# Antibody substitutions against a THAP4-like heme-binding domain

The target was a THAP4-like heme-binding beta-barrel domain-containing protein from Dictyosteliales.

Target sequence (residues cited without a prefix): MNIHSNISKFAFILGKWSGKGEGIYPTIQSFKYTEEMEFTTNGKPFIAYQQKTWNDQGSPLHCESGYLRFPPNGSIEWVISEPTGVTEIYEGRVENSDNGDTIKICFKLTNIQRTPTAKAPHTTNVHRNLVYNSKNNTLSYYLDMATEKTVELTRHLEAHFEKKN

Starting antibody Fv (heavy chain H:, light chain L:, each numbered sequentially): VH: EVQLLESGGGLVQPGGSLRLSCAASGFDTDDYYMMWVRQAPGKGLEWVSGILLILGLTVYADSVKGRFTISRDNSKNTLYLQMNSLRAEDTAVYYCAYILVSFRSVDADEIWGQGTMVTVSS VL: DIQMTQSPSTLSASVGDRVTITCRASQSISSYLAWYQQKPGKAPKLLIYKASTLQSGVPSRFSGSGSGTEFTLTISSLQPDDFATYYCQQYDSTPTFGQGTKVEIK

Computed backbone of the complex, before any changes:
């Protein structure tokens, strides 16, 4: 695999990750779904991202795609497009853990745009967190969301992955 | 915005059948958790049945299992409750309710209909 | 099914009173409990979800507490608009309602 030097310290994320996600809603019991995330490189200084989810019957649910960018200022940028007509831009920073086994990348929404026909809800803030554990080679994903109606950041999605061979 | 209208209530004899409808307007592409809740005259609320299409799930209260069937027609944006083998204790106002379920929402909004009366009497 | 038991069944109170309604589950439901208000001839209205989270637009005099098997709805200072019937509902599994508590004017 040809890995650009700008992404080499994030090479742990490359590949396909499979696991279970959980959707958390205010007035119904949380529910589970199947999720895959794939991170790929072509030797250029960015990482391509694709995500898919489906129910227990194999029917597709939410999906999205985009890129991770690694500008010289030490931040990480995540650009995501969704089939709902929404584009999201995140700025991320690595958070150091107290032990050396965990890498956490915390992404905060900086811009969101919609096509003219894309519909609500009116998202006001999103945090996305990726947590890699080197001891067991696992990846976890956490999404917190706020809207015009639900003003406080609220845990909405959570997923736990193992690398797929 | 989603607005709900129940219909199909009325008088029916014990052992009879009735189909309730709940029409929604303002639908978009997100799925909804949809349910029926009933209230016998002068009594409390009783949850009857729910459907979450995104997961392919239908759930029924023990009191109606085997007699009632919840279903949804996406082409007409309509929730149904087929009620068979009706008993006097099924006499109630039947409400439908919708909750938006989406990967893109954390809102707790519930939308309730006005209710439709079912009377099971000989 | 999980049984929900409310107490009291009926409560008489005056404007300004502190009102407390209790709901007990037959098994642990963690914090998956909602409180509803219903007035005669109207559909129920959600007040509180996840045991203690106030629904948007609900006055701050309403509060909820509890986890596991015991839950409480509190109205800190009863107002004329609060005379109604209140229901708890668990949603940890197949949803069930309590039998209701009617709050009447004294």
């Amino acid at each position: 695999m040809n890995i650009h030097s700008n992404i080499s310290k994030f090479a742990f994320i490359l590949g396909k990750w499979s696991g279970k996600g959980e959707g958390i809603y205010p007035t119904i019991q949380s529910f589970k779904y199947t999720e895959e995330m794939e991170f790929t490189t072509n030797g250029k200084p960015f990482i391509a991202y694709q995500q898919k989810t489906w129910n227990d019957q194999g029917s597709p649910l939410h999906c999205e795609s985009g890129y991770l960018r690694f500008p010289p200022n030490g931040s990480i940028e995540w650009v995501i497009s969704e089939p709902t007509g929404v584009t999201e831009i995140y700025e991320g920073r690595v958070e150091n853990s107290d032990n050396g086994d965990t890498i956490k990348i915390c992404f905060k929404l900086t811009n969101i745009q919609r096509t003219p026909t894309a519909k609500a809800p009116h998202t006001t803030n999103v945090h996305r967190n990726l947590v890699y554990n080197s001891k067991n080679n696992t990846l976890s994903y956490y999404l917190d969301m706020a809207t015009e109606k639900t003003v406080e950041l609220t845990r909405h999605l959570e997923a736990h992955f193992e690398k797929k061979n | 915005e989603v607005q709900l209208l129940e219909s199909g209530g009325g008088l029916v004899q014990p052992g009879g059948s009735l189909r309730l409808s709940c029409a929604a307007s303002g639908f978009d592409t997100d799925d909804y958790y949809m349910m029926w809740v009933r209230q016998a005259p002068g009594k409390g609320l009783e949850w009857v049945s729910g459907i979450l299409l995104i997961l392919g799930l239908t759930v029924y209260a023990d009191s109606v299992k085997g007699r009632f069937t919840i279903s949804r027609d996406n082409s007409k944006n309509t929730l149904y409750l087929q009620m068979n083998s009706l008993r006097a204790e099924d006499t109630a106002v039947y409400y439908c309710a919708y909750i938006l379920v989406s990967f893109r929402s954390v809102d707790a909004d519930e939308i309730w209909g006005q209710g439709t009366m079912v009377t099971v009497s000989s | 099914d999980i049984q929900m038991t409310q107490s009291p069944s009926t409560l008489s109170a005056s404007v300004g009173d502190r009102v407390t309604i209790t709901c007990r589950a037959s098994q642990s439901i963690s914090s998956y409990l909602a409180w509803y208000q219903q007035k005669p001839g109207k559909a129920p209205k959600l007040l509180i979800y996840k045991a203690s989270t106030l629904q948007s637009g609900v006055p701050s005099r309403f509060s909820g507490s509890g986890s596991g098997t015991e839950f409480t709805l509190t109205i800190s200072s009863l107002q004329p608009d609060d005379f109604a019937t209140y229901y708890c509902q668990q949603y940890d599994s197949t949803p069930t309602f309590g039998q209701g508590t009617k709050v009447e004017i004294k």

Every structure and binding effect described here was predicted by computation, not measured.

## Trial 1: R to I at position H:104, Y to N at position L:91

The predicted binding outlook for these substitutions was strongly negative, and the starting antibody remained the working design. In CDR-H3, H:R104 had formed salt bridges with E82 and E88, close to the like-charged R128. In CDR-L3, L:Y91 had hydrogen-bonded to the P26 backbone and rested against T27 and I28. The variant could not be placed reliably, and either change could have been responsible.

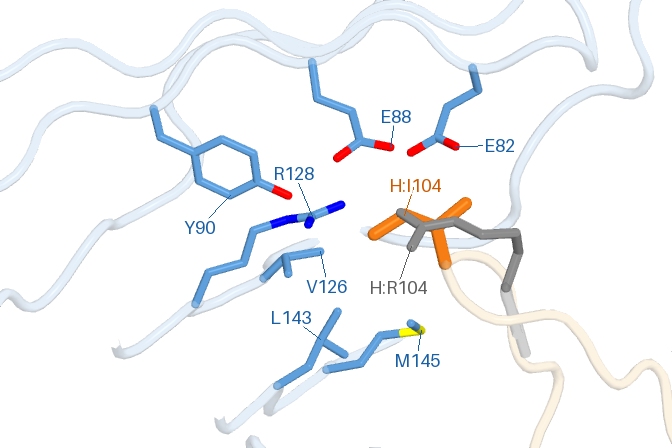
R to I at position H:104 near E82, E88 and R128, with the old side chain gray, the new one orange and target residues blue. These views use one predicted model apiece and draw its polar contacts as dashes; a bond that most other predictions lack is treated as absent in the text.

## Trial 2: S to R at position H:102

Predicted affinity after this substitution was reduced. H:S102, in CDR-H3, had hydrogen-bonded through its backbone to the target's strand residue H156. Arginine has the same backbone groups, so its bulk or charge was the likelier problem, though no dependable model of the complex emerged.

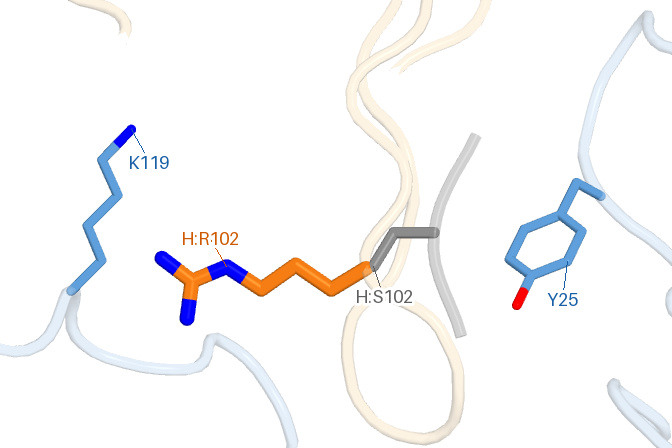
S to R at position H:102, with Y25 and K119.

## Trial 3: I to R at position H:54, S to P at position H:102

Engineered into the working design, these substitutions were predicted to loosen binding. H:I54, in CDR-H2, had touched L61 and made a backbone hydrogen bond to N55. Arginine may have suited that hydrophobic neighbor poorly, while proline restricts the backbone and lacks an amide hydrogen, possibly disturbing the bond to H156. The variant's placement was uncertain.

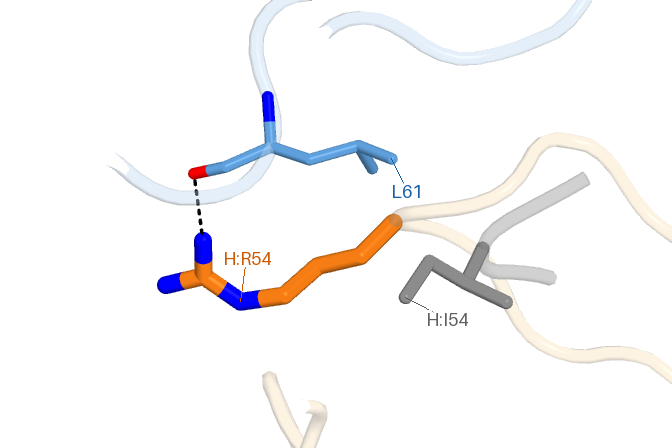
I to R at position H:54, with L61.

## Trial 4: I to V at position H:99, Y to W at position L:91

Against the working design, this variant lost on predicted affinity. H:I99, at the base of CDR-H3, had only grazed T27 and I28, whereas L:Y91 had engaged that loop closely. Tryptophan is larger and lacks tyrosine's hydroxyl, but the complex was too poorly defined to show whether that mattered.

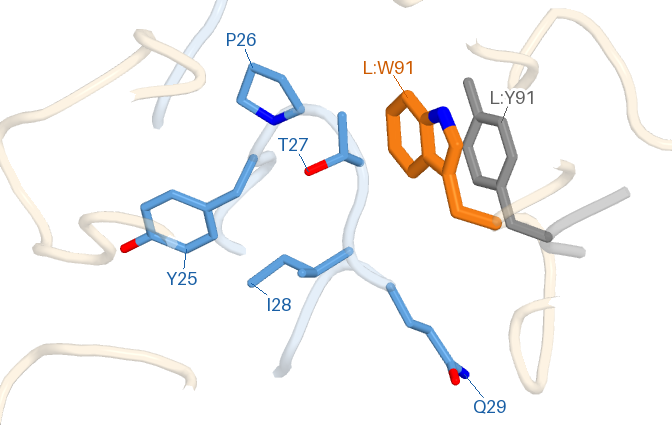
Y to W at position L:91, beside the loop from Y25 to Q29.

## Trial 5: R to Y at position H:104

The predicted binding outlook for this substitution was positive, and H:Y104 entered the working design. Arginine's salt bridges gave way to packing against H62, E82, L143, M145 and L157, with hydrogen bonds to E64 and R128. A neutral aromatic side chain with a polar tip plausibly suited this mixed surface better, while removing repulsion from R128. Elsewhere, L:Y49 gained a hydrogen bond to T150, and L:D92 lost its bond to Q29.

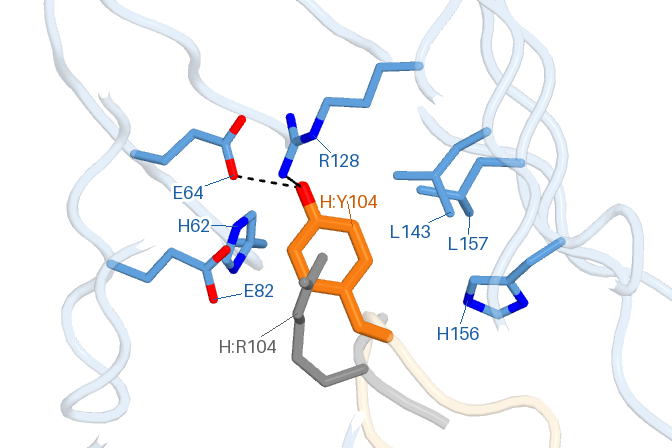
R to Y at position H:104, among H62, E64, E82, R128, L143 and L157.

## Trial 6: D to S at position H:107, K to Y at position L:50

Predicted affinity after these substitutions was greatly reduced. H:D107, in CDR-H3, had hydrogen-bonded to T147 and T150 and lain against K149, while L:K50, in CDR-L2, had touched T154. Serine is shorter and uncharged, and may not have sustained those bonds. No reliable binding arrangement emerged to separate its effect from the tyrosine's.

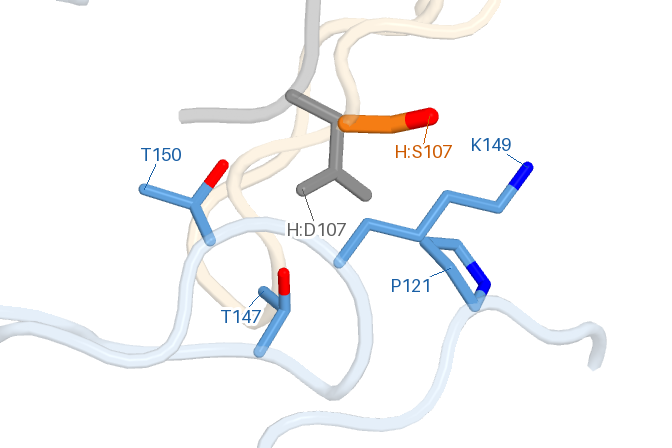
D to S at position H:107, with T147, K149 and T150.

## Trial 7: L to N at position H:52, D to G at position H:107

In the working design, these substitutions were predicted to loosen binding severely. H:L52, in CDR-H2, had rested on F31, an aromatic partner less suited to polar asparagine. Glycine removed the side chain that had reached T147 and T150. Both were plausible losses, but the variant's position on the target was unresolved.

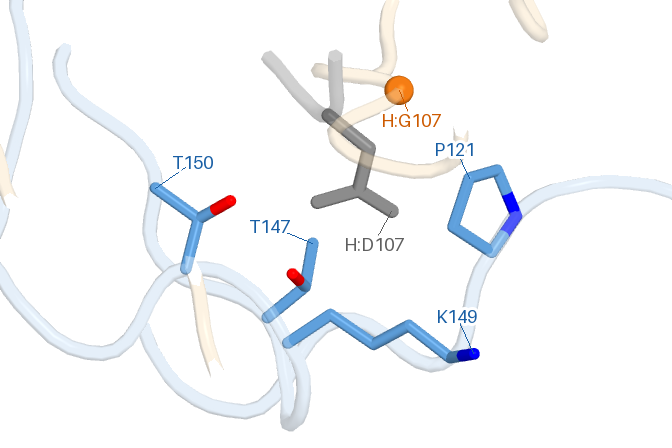
D to G at position H:107, with T147, K149 and T150.

## Trial 8: A to V at position H:108, S to E at position L:56

This variant lost heavily to the working design on predicted affinity. H:A108, in CDR-H3, had sat against P26, and L:S56, in CDR-L2, against K149. Valine may have crowded the proline. Glutamate could in principle pair with the lysine, but there was no trustworthy structure in which to check either idea.

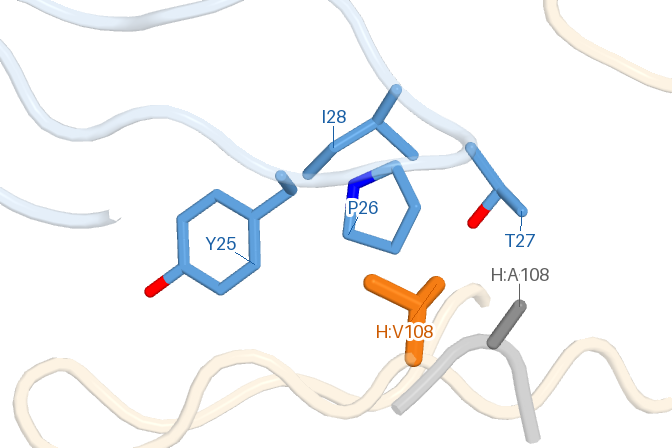
A to V at position H:108, beside Y25, P26, T27 and I28.

## Trial 9: I to V at position H:99, A to L at position L:34

The predicted binding outlook for this pair was strongly negative. Both positions went from glancing contact to firmer packing, H:V99 against I28 and L:L34, in CDR-L1, against T27. Meanwhile, H:Y104 traded its E64 hydrogen bond for one to H62 and left E82, and H:Y33 left F31. These mixed changes did not explain so large a decline.

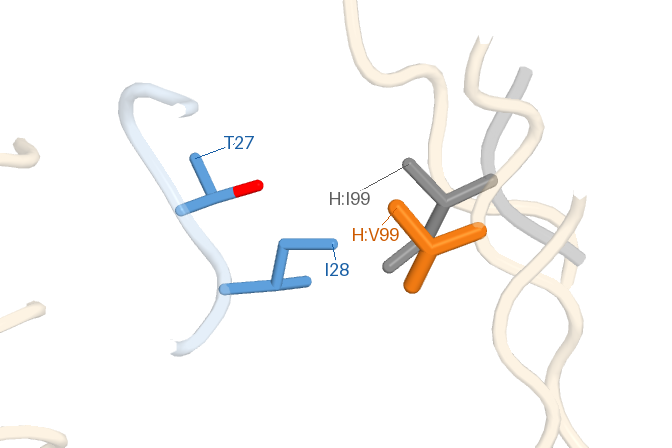
I to V at position H:99, with T27 and I28.

## Trial 10: L to M at position H:55, P to Q at position L:95

Predicted affinity after these substitutions was improved, and both were carried forward. In CDR-H2, H:M55 kept leucine's contacts with F31 and L61, a hydrophobic surface suited to a flexible, nonpolar side chain. In CDR-L3, where proline had made no lasting contact, L:Q95 touched I28 and hydrogen-bonded to Q29. H:I99 also settled against I28 and H:V101 against F31, while H:Y104 gained a bond to H62 and lost the one to R128. Neither substitution could be credited alone.

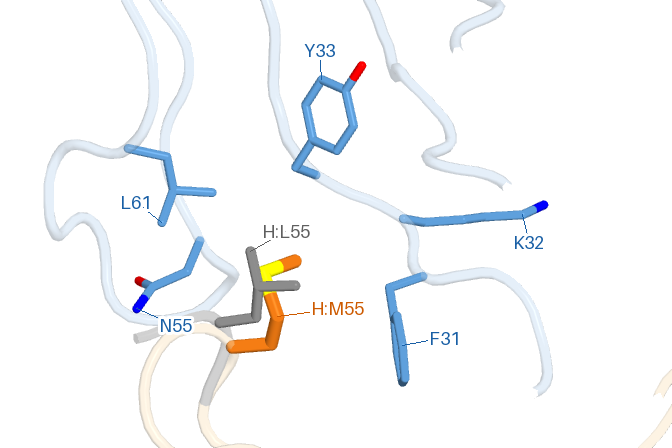
L to M at position H:55, with F31, Y33, N55 and L61.

## Trial 11: Y to K at position L:91

Introduced into the working design, this substitution was predicted to loosen binding sharply. The tyrosine ring had lain against P26, T27 and I28. Lysine probably offered this uncharged stretch a poor replacement, with no flat face and a charge to accommodate, although its own contacts could not be established.

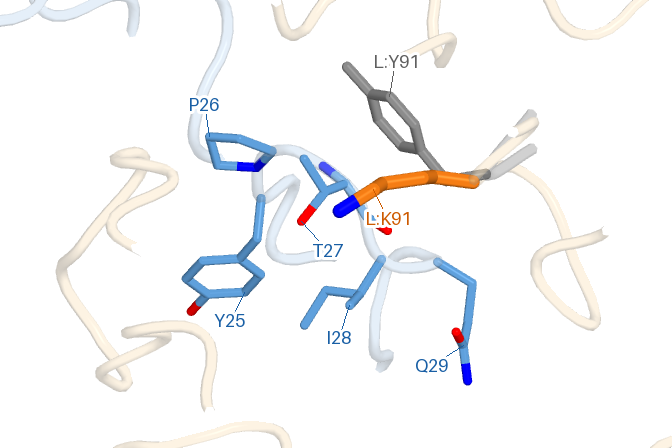
Y to K at position L:91 beside P26, T27 and I28, with the variant laid onto the earlier design's pose.

## Trial 12: D to E at position H:109, T to Q at position L:53

Against the working design, this variant won on predicted affinity, and both substitutions were kept. H:D109, in CDR-H3, had paired with K149 in the starting model but no longer held a stable target contact. Neither did L:T53, in CDR-L2, nor either of the longer replacements. The contacts left the gain unexplained.

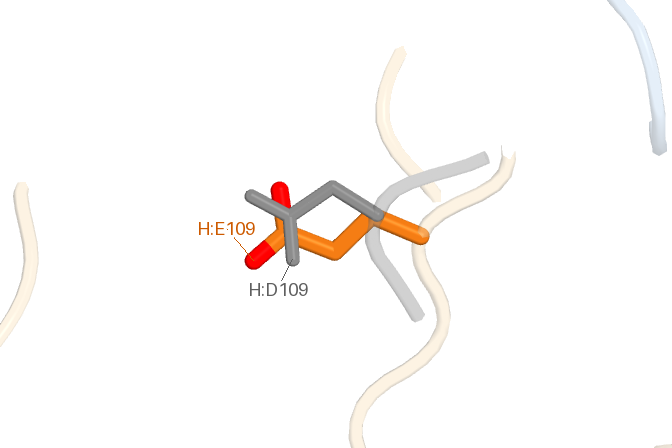
D to E at position H:109, with no target residue close enough to draw.

## Trial 13: F to L at position H:103, D to S at position H:107

The predicted binding outlook for these substitutions was strongly negative. H:F103, in CDR-H3, had nestled against the target's Y33, L61, H62 and L157. Leucine kept the backbone bond to H156 but exchanged L157 for F31 and T53. H:S107 touched H122, giving up aspartate's contacts with T147, K149 and T150. The antibody shifted, and H:D28 lost its salt bridge to K119, suggesting that one or both original side chains had helped hold it in place.

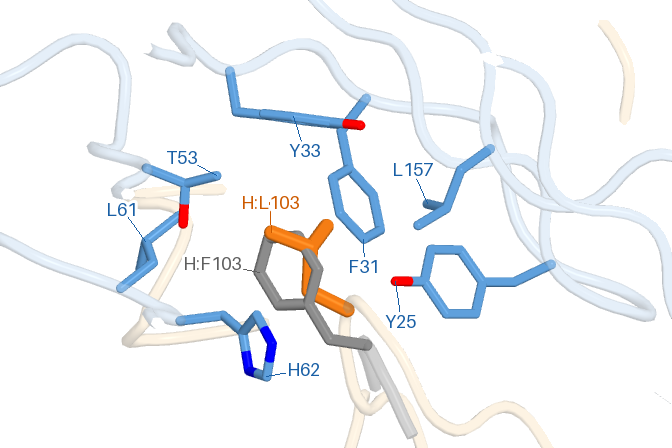
F to L at position H:103, among F31, Y33, T53, L61, H62 and L157.

## Trial 14: D to P at position H:28

Predicted affinity after this substitution was greatly reduced. H:D28, in CDR-H1, had formed a salt bridge with K119, whereas proline made no persistent contact. H:L57 and H:V101 also left F31. The lost charge pair was a likely cause, though proline may also have reshaped the loop.

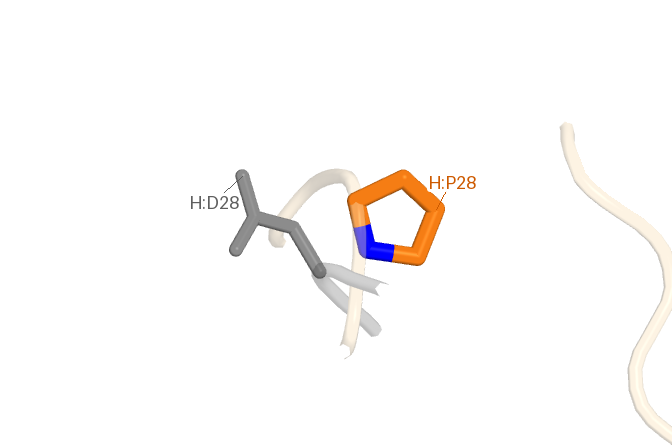
D to P at position H:28, with the old binder laid onto the new pose and no target residue close enough to draw.

## Trial 15: S to L at position H:105

Built into the working design, this substitution was predicted to loosen binding markedly. In CDR-H3, H:S105 had touched P121. Leucine instead lay against E88, T123, V126, L143 and M145, with a backbone hydrogen bond to T123. However, H:V106 lost T150 and T154, and H:I99 lost I28. Accommodating the larger side chain apparently pulled the loop away from more useful contacts.

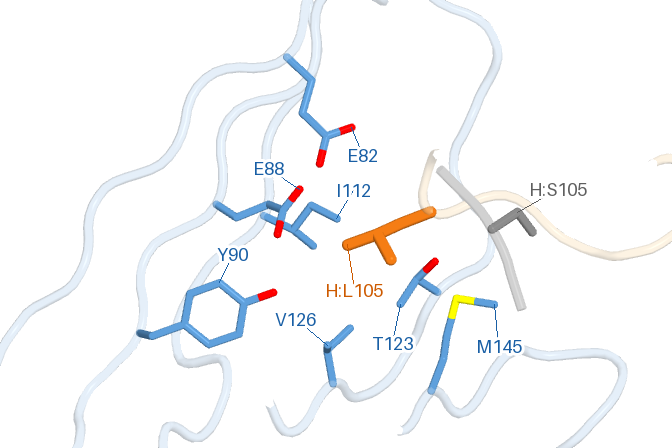
S to L at position H:105 near E88, T123, V126 and M145, with the old binder laid onto the new pose.

## Trial 16: L to M at position H:52, Y to F at position L:91

This variant fell far behind the working design on predicted affinity. H:M52 lost leucine's contact with F31 and only brushed Y25. L:F91 still lay against P26, T27 and I28 but, lacking the hydroxyl, lost the hydrogen bond to the P26 backbone. H:L57 and H:V101 also left F31, and the H:S102 backbone bond moved from H156 to Y25. Either substitution could have driven the decline.

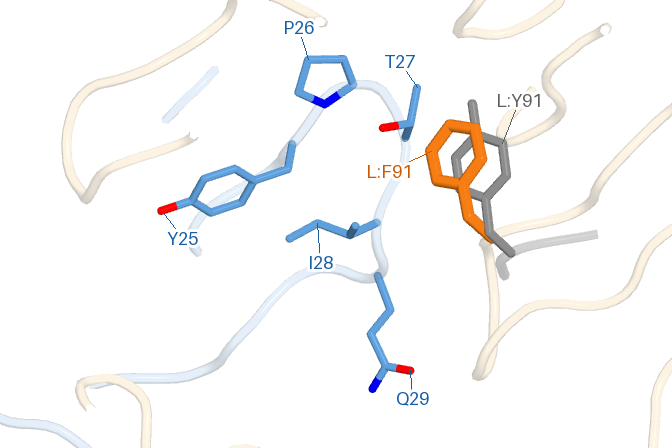
Y to F at position L:91, beside the loop from Y25 to Q29.

## The final design

The best design was that of trial 12, carrying H:Y104, H:M55, H:E109, L:Q53 and L:Q95. It was predicted to bind far better than the start, with a confidently modelled interface.

Final sequence: VH: EVQLLESGGGLVQPGGSLRLSCAASGFDTDDYYMMWVRQAPGKGLEWVSGILLIMGLTVYADSVKGRFTISRDNSKNTLYLQMNSLRAEDTAVYYCAYILVSFYSVDAEEIWGQGTMVTVSS VL: DIQMTQSPSTLSASVGDRVTITCRASQSISSYLAWYQQKPGKAPKLLIYKASQLQSGVPSRFSGSGSGTEFTLTISSLQPDDFATYYCQQYDSTQTFGQGTKVEIK

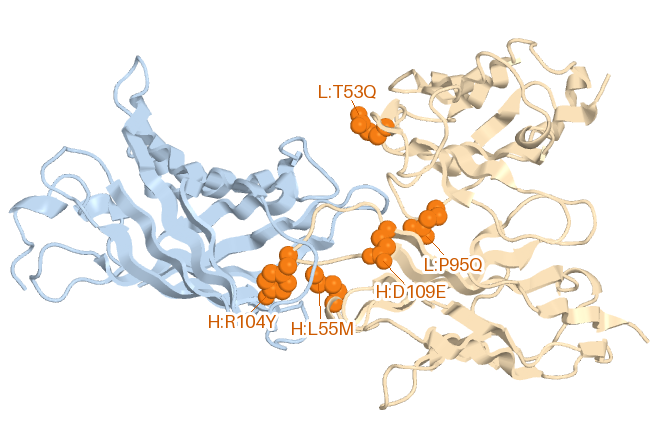
The final complex, with the target pale blue, the binder pale orange and side chains that differ from the start as orange spheres.

## What the predictions favored on this target

CDR-H3 carried much of the modelled interface, with H:S102 and H:F103 bonding through their backbones to H156, and H:V106 resting against M145, T150, T154 and H156. The predictions favored small residues at H:102 and H:105, and tyrosine over arginine at H:104, where it finally contacted H62 and T84. They also supported keeping H:F103 against the target's Y33, L61, H62 and L157, and H:D107 bonded to T147 and T150, although neither was changed alone.

Around that loop, the favored design covered F31 with hydrophobic side chains at H:52, H:55, H:57 and H:101, and paired an acidic H:D28 with K119. The target's P26 to I28 stretch was met by H:A108, L:Y49 and L:Y91, and every variant replacing L:Y91 fared worse. The contributions of H:E109, L:Q53 and L:Q95 remained uncertain, as none held a steady contact in the final model.

The clearest substitutions to avoid, each tested alone, were arginine at H:102, leucine at H:105, proline at H:28 and lysine at L:91. New contacts at one position were no assurance of better predicted binding when neighboring residues lost theirs.